# Designing a minibinder against a Rhodobacterales copper-binding protein

A surface that mixes greasy methionines with charged side chains and exposed backbone poses an awkward problem. A binder has to cover the nonpolar patches without stranding a charge or a hydrogen-bonding group. This run tackled such a site, on a copper-binding protein from Rhodobacterales, with an 80-residue minibinder. The structures and outcomes described here were all computed, not measured.

Target sequence: MTIYRLALAATFALCAAATSAHEYRLGDLVIDHPMAFETANTAMSGGGYLTIVNEGETPDRLVAVRADFPKVMLHGTEEKDGVARMFHVDGIDIPAGESVALEPGGLHVMFMGLRDDPFEVGETFSATLVFEQAGEVDVVFNVEARDGSHGAGMDHSGHDATH

Starting binder: QLSDEDLEDLGVNSENTTLEFRRIPGTDSITLTIYFKKEGKEYIFTFSNLKGITPDEFDFDLFLKEIKKGKYELSSFKVQ

Structure prediction before any mutation:
């Protein structure tokens, strides 16, 4: 009886901690929804996306992202009429009172050196965002499905899986 | 006549280039164009008929290594 109740309390605490990682704050900066898409098994890199809101009166700049990958870069992308132009950027300006989105087809983080370790739906990985003024913040990227396919199915084989 | 080895000698890398990915309409083939500027000149390297390459999964450093191994051949080259 007593041992069962202690184990239940520990499980609840872990669940609560997992749900609190949606939004990150660093001074006047809000970092929202760090995520990556699943990649093909042969992918050599993967894109990371998020939104940065500067609620303050001082402009800032994202100057680096550190993570446990061989190389991490900031990229700009411009897409028009089936043509994508991609280039390195030294930093991403976050003007005072504005919101900057890193999103597919635009600004993004590139995590390189994925040899035989693709991004899979449900994985997470840690990264440190480095801002010129506000400093550093640790965030967790969540890997999501690219085209909305099931991560876990409605399996009728006798598993107790539910929608 | 420049070869794939000339990219490294010129100092071409992932930080000093612009990459242009153009899908050939009605196909799954990609033309990759690499733009590099040095000393007032623009160097343009074109690799045609690439398959299985997507911009968001591309690794420039690994692509350069595979050029050296002969997997990809330069289709055209221009300096302007």
């Amino acid at each position: 009886m007593t041992i069962y109740r202690l184990a239940l309390a520990a499980t609840f605490a872990l669940c609560a901690a997992a749900t609190s990682a949606h939004e990150y704050r660093l001074g006047d900066l809000v970092i929202d929804h760090p995520m990556a898409f699943e990649t093909a098994n042969t992918a050599m890199s993967g894109g990371g996306y998020l939104t940065i809101v500067n609620e303050g009166e001082t402009p800032d700049r994202l100057v680096a992202v550190r993570a446990d990958f061989p190389k991490v870069m900031l990229h700009g992308t411009e897409e028009k009429d089936g043509v994508a132009r991609m280039f390195h950027v030294d930093g991403i300006d976050i003007p005072a009172g504005e919101s900057v989105a890193l999103e597919p087809g635009g600004l993004h983080v590139m995590f390189m050196g994925l040899r035989d370790d693709p991004f899979e739906v449900g994985e997470t990985f840690s990264a440190t965002l480095v801002f010129e003024q506000a400093g550093e913040v640790d965030v967790v990227f969540n890997v999501e499905a690219r085209d909305g396919s099931h991560g876990a199915g409605m399996d009728h084989s006798g598993h107790d899986a539910t929608h | 006549q420049l070869s794939d080895e000339d990219l490294e000698d010129l100092g071409v890398n992932s930080e000093n280039t612009t990459l242009e990915f153009r899908r050939i309409p009605g196909t799954d083939s990609i033309t990759l164009t690499i733009y590099f500027k040095k000393e007032g000149k623009e160097y343009i390297f074109t690799f045609s008929n690439l398959k299985g390459i997507t911009p968001d999964e591309f690794d420039f450093d690994l692509f350069l290594k595979e050029i050296k191994k002969g997997k990809y051949e330069l289709s055209s080259f221009k300096v302007q």

The binder's first strand paired with the target's backbone at Ala84 and Met86. A binder loop crossed the target's Ser45, and the following helix lay near the target's Met44, Lys71 and Arg115. Each round mutated the reference, meaning the best design so far, and mutations were carried forward only when they produced a new reference.

## Round 1

The binder received arginine in place of Glu15 and aspartate in place of Glu57. Glu15 had rested on the target's His88, while Glu57 touched its Thr39 and Ala43 and hydrogen-bonded to Ala40 and Ser45.

For this variant, predicted binding deteriorated. Arg15 gained a hydrogen bond to His88, but Asp57 kept only the Ser45 bond, perhaps because it was too short for its predecessor's other contacts.

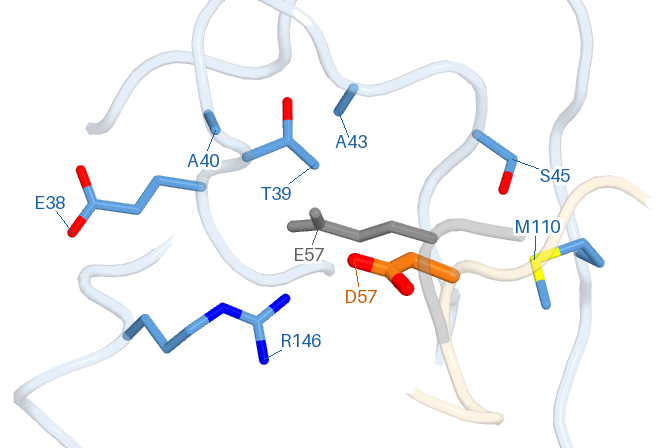
Aspartate in place of Glu57 near the target's Thr39, Ala43 and Ser45, with the old side chain gray, the new one orange and target residues blue. Each close-up shows one of several predicted models, with close polar atoms joined by dashes; the description keeps to bonds found in a majority of the models.

## Round 2

Next came leucine in place of Glu57, which had spanned the target from Thr39 to Ser45, and phenylalanine in place of Glu66, a helix residue with no lasting target contact.

Predicted affinity went down. Leu57 held Ser45 and touched the target's Gly46 but gave up Thr39, Ala40 and Ala43, while Phe66 found no partner. The whole binder shifted, making the cause hard to locate.

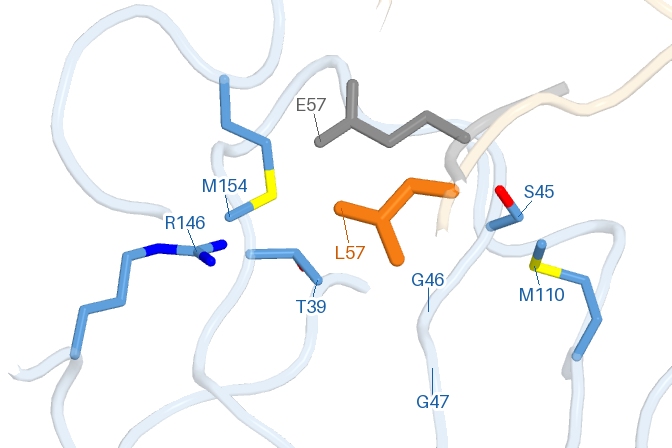
Leucine in place of Glu57, with the target's Thr39, Ser45 and Gly46.

## Round 3

The binder's strand took glutamate in place of Thr18, which had touched the target's Arg85 and Phe87, and leucine in place of Phe21, which had bonded to Ala84 and covered Met86.

Carrying these mutations, the binder was expected to attach less firmly. Glu18 formed a salt bridge with Arg85, and Leu21 retained the old contacts. Lost Phe87 packing or a smaller cover for Met86 may have outweighed the bridge.

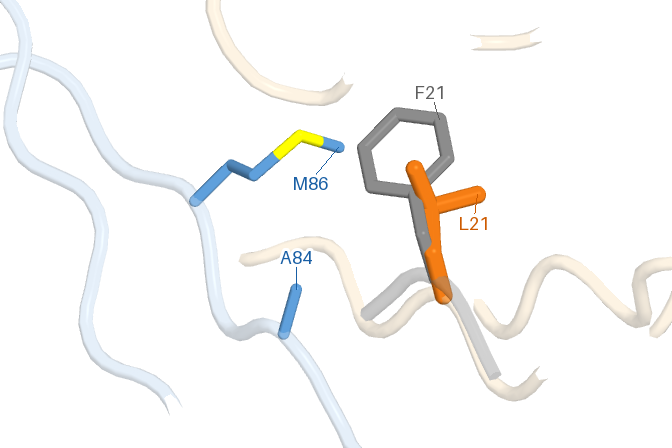
Leucine in place of Phe21, beside the target's Ala84 and Met86.

## Round 4

This round put asparagine in place of Glu57, the binder's contact with the target's Thr39, Ala40, Ala43 and Ser45, and glutamate in place of Lys65, which had no regular partner.

Compared with the reference, the pair was predicted to enhance affinity, and this became the new reference. Asn57 touched Ala43 and paired backbone to backbone with the target's Met44 and Ser45. Glu65 formed a salt bridge with the target's Arg115. Either a better-seated loop or the complementary charge could explain the gain.

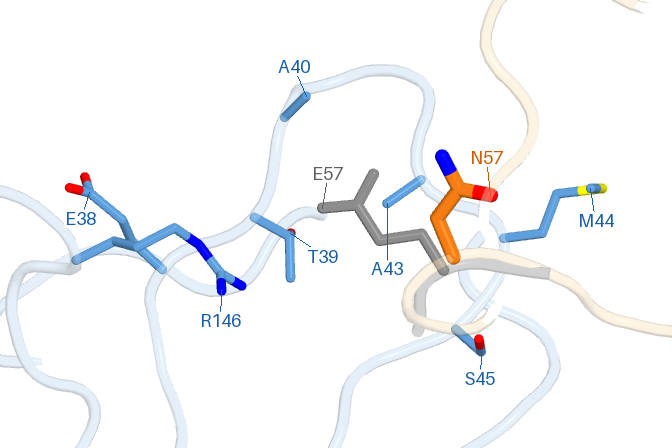
Asparagine in place of Glu57, near the target's Ala43, Met44 and Ser45.

## Round 5

The mutations were glutamine in place of Ser14, lysine in place of Glu15 and threonine in place of Leu62. On the target, Ser14 had contacted Lys71 and Met73, Glu15 His88, and Leu62 Met44, Gly113 and Arg115.

When these were modelled, the complex's stability was about unchanged, so the reference stayed. Gln14 traded Lys71 for the target's His75 and Met112, and Lys15 added Met73, but Thr62 reached only Met44. Gains and losses may have cancelled.

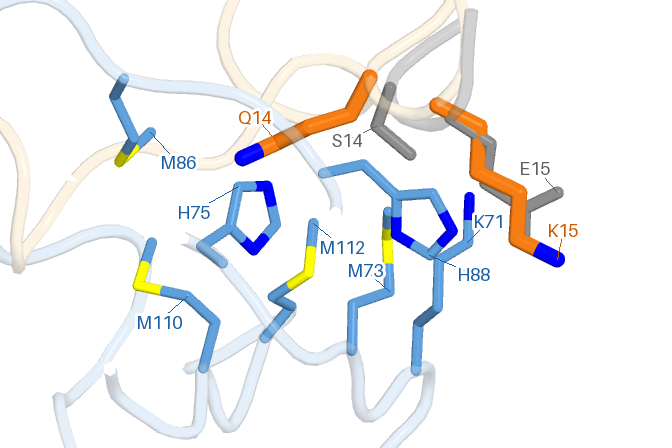
Glutamine in place of Ser14 and lysine in place of Glu15, near the target's Met73, His75 and His88.

## Round 6

The binder took alanine in place of Leu19, alanine in place of Asp56 and arginine in place of Asn57. Leu19 had bonded to the target's Met86 backbone, Asp56 had grazed the surface around Ser45, and Asn57 had paired with Met44 and Ser45.

For this variant, predicted binding deteriorated sharply. Ala19 kept its bond and Ala56 remained peripheral. Arg57 lost the Met44 pairing and sat near the target's Arg146, where repulsion probably contributed.

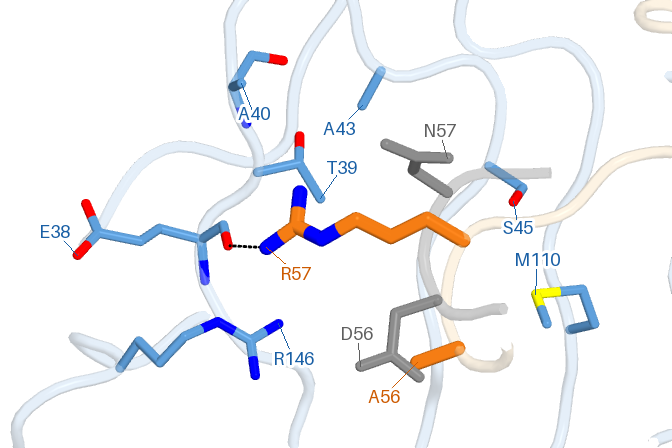
Arginine in place of Asn57 and alanine in place of Asp56, near the target's Thr39, Ser45 and Arg146.

## Round 7

Here the binder had arginine in place of Glu15, leucine in place of Glu20 and lysine in place of Glu65. Glu15 had touched the target's His88, while Glu20 and Glu65 formed salt bridges with its Arg85 and Arg115, respectively.

Computed affinity fell steeply. Arg15 bonded to His88 and bridged to the target's Asp90, but Leu20 could only pack on Val83 and Arg85, and Lys65 had no partner. Leaving both target arginines without their acids was probably costly.

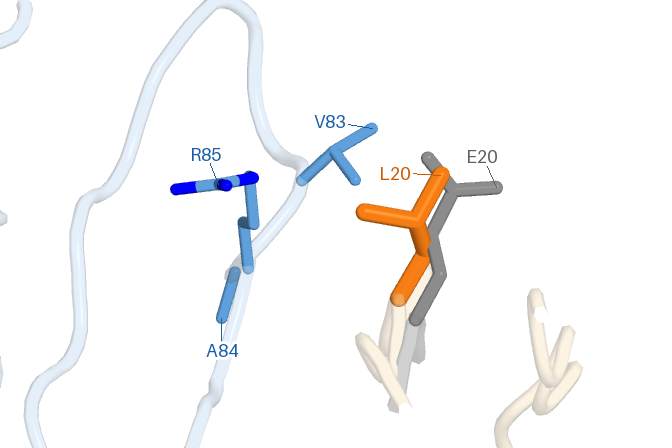
Leucine in place of Glu20, by the target's Val83 and Arg85.

## Round 8

This variant carried lysine in place of Glu20, the partner of the target's Arg85, and tyrosine in place of Asn57, which had paired with its Met44 and Ser45.

With these changes, the binder was expected to hold less firmly. Tyr57 preserved the pairing and added contacts with the target's Thr39, Ala40 and Arg146. Lys20 still packed on Arg85 but offered it a like charge, possibly cancelling any benefit.

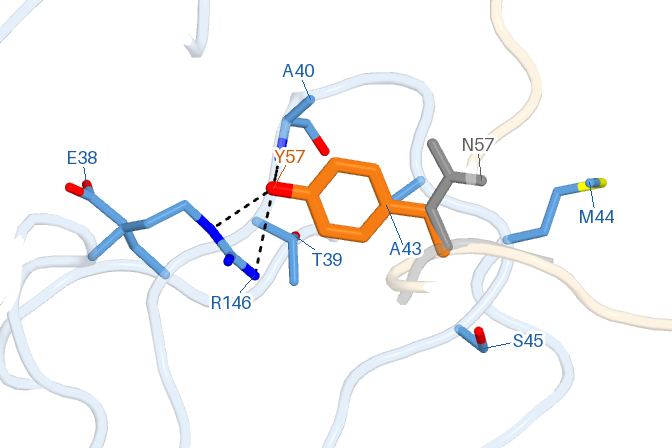
Tyrosine in place of Asn57, among the target's Thr39, Ala40, Met44 and Arg146.

## Round 9

The strand received valine in place of Leu19, which had bonded to the target's Met86, and lysine in place of Arg22, which had rested on its Val83.

Relative to the reference, these mutations were predicted to reduce affinity. Both new residues kept the old contacts, so local chemistry explained little. Farther away, the binder's Asn57 lost its backbone pairing.

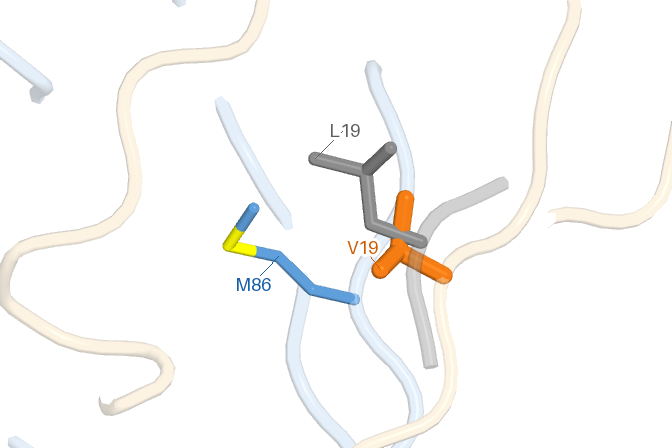
Valine in place of Leu19, beside the target's Met86.

## Round 10

The binder took proline in place of Glu20, glutamate in place of Asn57 and serine in place of Asp59. On the target, Glu20 had bridged to Arg85, Asn57 had paired with Met44 and Ser45, and Asp59 had contacted Met44, Met112 and Gly113.

In modelling, the complex was strongly destabilized, and the binder could not be placed reliably. Proline lacks a backbone NH and fits strands poorly, making it a plausible but unproven cause.

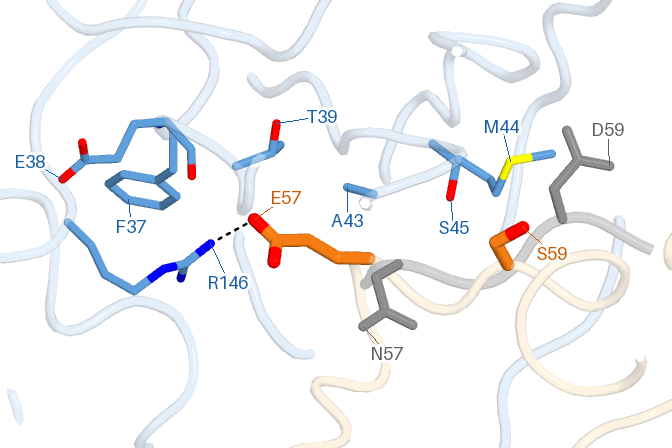
Glutamate in place of Asn57 and serine in place of Asp59, with the target's Ala43, Met44 and Ser45.

## Round 11

Next were glutamine in place of Asn57, which had paired with the target's Met44 and Ser45, and arginine in place of Glu65, the partner of its Arg115.

For this variant, predicted binding deteriorated greatly. Gln57 lost the Met44 pairing, and Arg65 brought positive charge close to Arg115. The binder's Asp59 and Leu62 also let go of the target's Gly113, suggesting that repulsion loosened this region.

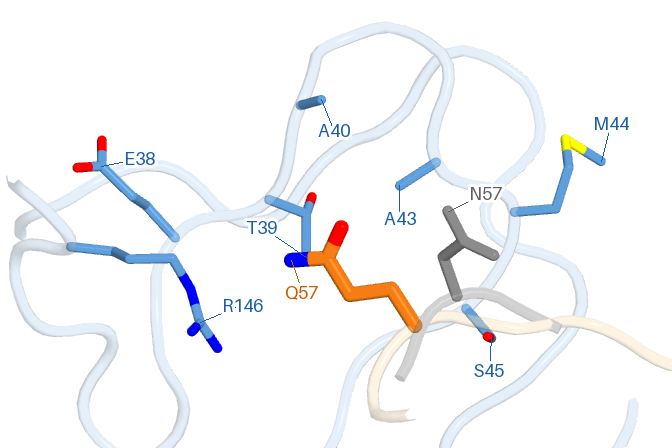
Glutamine in place of Asn57, near the target's Thr39, Ala43 and Ser45.

## Round 12

This round used arginine in place of both Glu15, which had touched the target's His88, and Glu65, which had bridged to its Arg115.

Predicted affinity dropped a long way. Arg15 hydrogen-bonded to His88, Arg65 made no lasting contact, and the binder's Asn57 lost its pairing. As in rounds 7 and 11, a large loss accompanied a basic residue at 65, suggesting that the Arg115 bridge mattered.

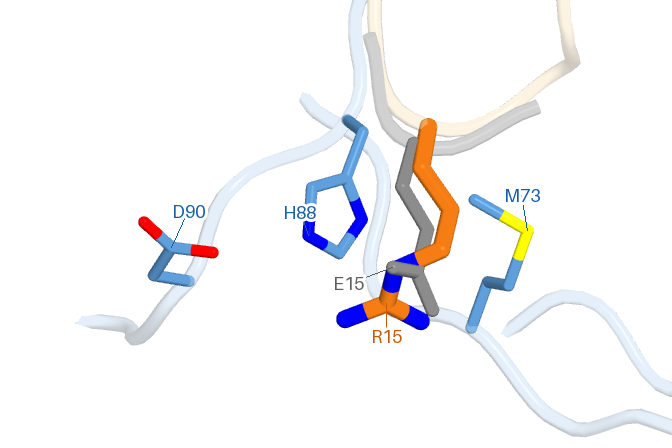
Arginine in place of Glu15, near the target's Met73, His88 and Asp90.

## Round 13

The binder received valine in place of Phe58, whose backbone had bonded to the target's Ser45, and isoleucine in place of Asp61, which had bridged to its Lys71.

Carrying both, it was expected to attach far less firmly. Val58 touched the target's Met86 but lost Ser45, and Ile61 made no regular contact. The binder's Glu15 took over Lys71, apparently without making up for the lost polar anchors.

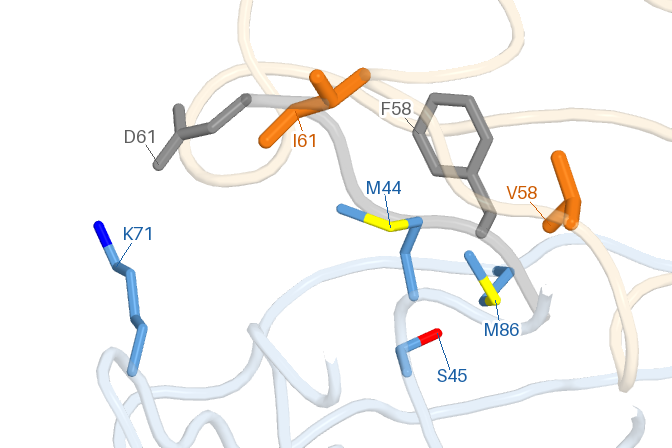
Valine in place of Phe58 and isoleucine in place of Asp61, with the target's Ser45, Lys71 and Met86.

## Round 14

The mutations were glutamine in place of Ser14, which had contacted the target's Lys71 and Met73, and glutamate in place of Asp56, which had only brushed the surface around Ser45.

Against the reference, the pair was predicted to enhance affinity, and it was carried forward. Gln14 packed on the target's Met73, His75 and Met112 and hydrogen-bonded to His75, while Glu56 bonded to Ser45 through its backbone. Glutamine's reach plausibly helped, this time with the binder's Leu62 intact, unlike in round 5.

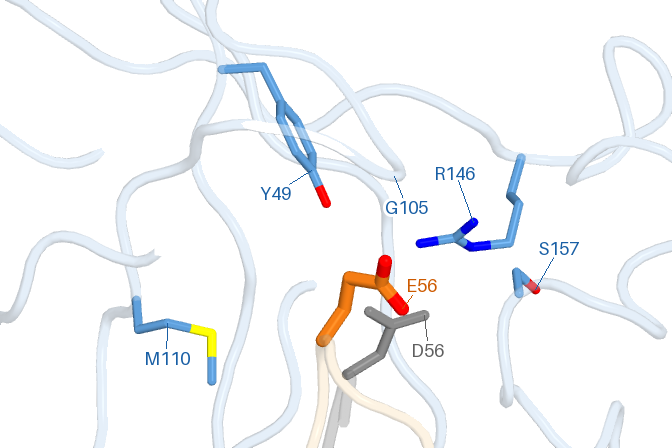
Glutamate in place of Asp56, near the target's Tyr49, Met110 and Arg146.

## Round 15

This variant had isoleucine in place of Thr18, tyrosine in place of Leu19 and threonine in place of Leu62. On the target, Thr18 had touched Arg85, Leu19 had bonded to Met86, and Leu62 had covered Met44, Gly113 and Arg115.

When modelled, the complex was greatly destabilized. Ile18 and Tyr19 kept their contacts, and Tyr19 added packing on Met86. Thr62 again reached only Met44, but it had been tolerated in round 5, so the contacts did not explain so large a loss.

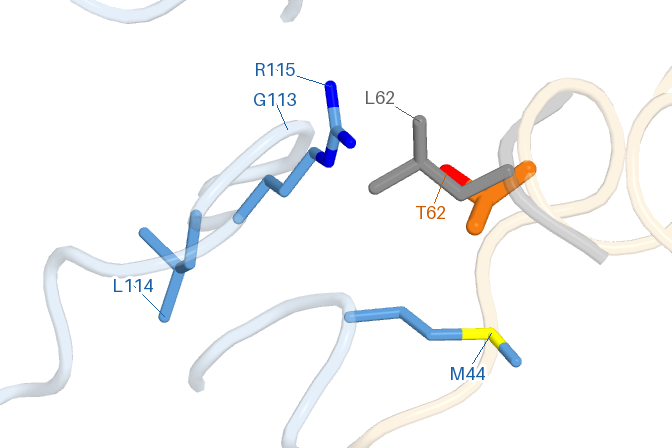
Threonine in place of Leu62, by the target's Met44, Gly113 and Arg115.

## Round 16

The binder took isoleucine in place of Arg22, tyrosine in place of Phe63 and phenylalanine in place of Glu65. These had respectively touched the target's Val83, grazed Met44 and bridged to Arg115.

For this variant, predicted binding deteriorated steeply. Ile22 kept Val83, Tyr63 had no partner, and Phe65 settled on Met44. The binder shifted and its loop lost backbone bonds, suggesting that nonpolar packing was a poor substitute for the salt bridge.

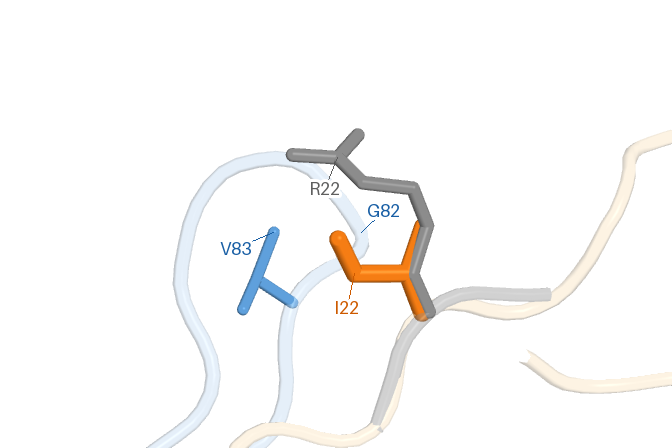
Isoleucine in place of Arg22 near the target's Gly82 and Val83, with the old binder overlaid on the new pose.

## Round 17

The mutations were lysine in place of Glu15, isoleucine in place of Thr18 and aspartate in place of Glu20. On the target, Glu15 had touched Met73 and His88, and Thr18 Arg85. Glu20 lay on Val83 and Arg85, by now without a salt bridge.

Predicted affinity went up, giving a new reference. Lys15 and Ile18 kept the old contacts, Asp20 restored the Arg85 bridge, and the binder's Leu19 gained packing on the target's Met86. The shorter acid may have met Arg85 better, though no mutation was tested alone.

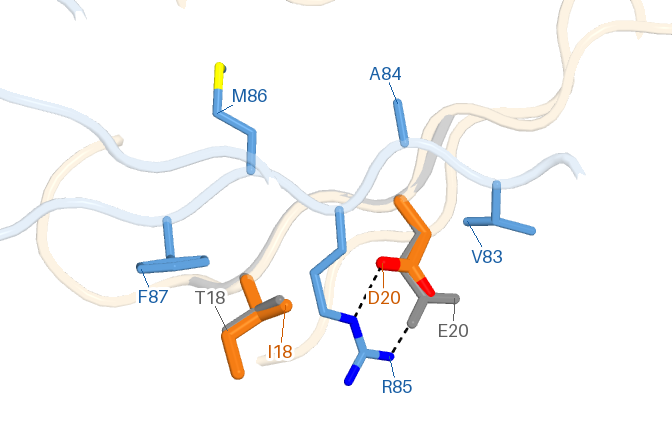
Aspartate in place of Glu20 and isoleucine in place of Thr18, along the target's Val83, Arg85 and Phe87.

## What this target wants

The round 17 design was the best overall, combining the mutations of rounds 4, 14 and 17. It had a confidently modelled interface and was predicted to bind far better than the start.

Final binder: QLSDEDLEDLGVNQKNTILDFRRIPGTDSITLTIYFKKEGKEYIFTFSNLKGITPENFDFDLFLEEIKKGKYELSSFKVQ

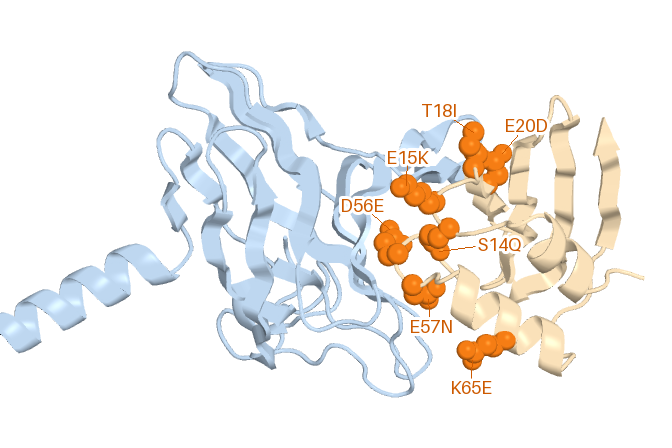
The final complex, with the target pale blue, the binder pale orange and side chains that differ from the start as orange spheres.

Because mutations came in groups, individual preferences remain inferences. The predictions favor backbone pairing in two places: binder residues 19 and 21 against the target's Met86 and Ala84, and the loop from 56 to 58 against its Met44 and Ser45. Asparagine at 57 suited that loop best, with glutamate at 56 and phenylalanine at 58.

They also favor acids facing the target's bases, with binder Asp20 at Arg85, Asp61 at Lys71 and Glu65 at Arg115. For packing, they favor Leu19 and Phe21 on the target's Met86, Arg22 on Val83, and Asp59 and Leu62 on Met44. A longer polar residue, the binder's Gln14, suited the target's Met73 and His75, while Lys15 and Ile18 were compatible with the best design.

The models argue against positive charge at binder positions 20, 57 and 65, proline in the pairing strand, and trading salt bridges for nonpolar side chains. Arginine at 15 gained a hydrogen bond each time, yet appeared only in designs predicted to bind more weakly.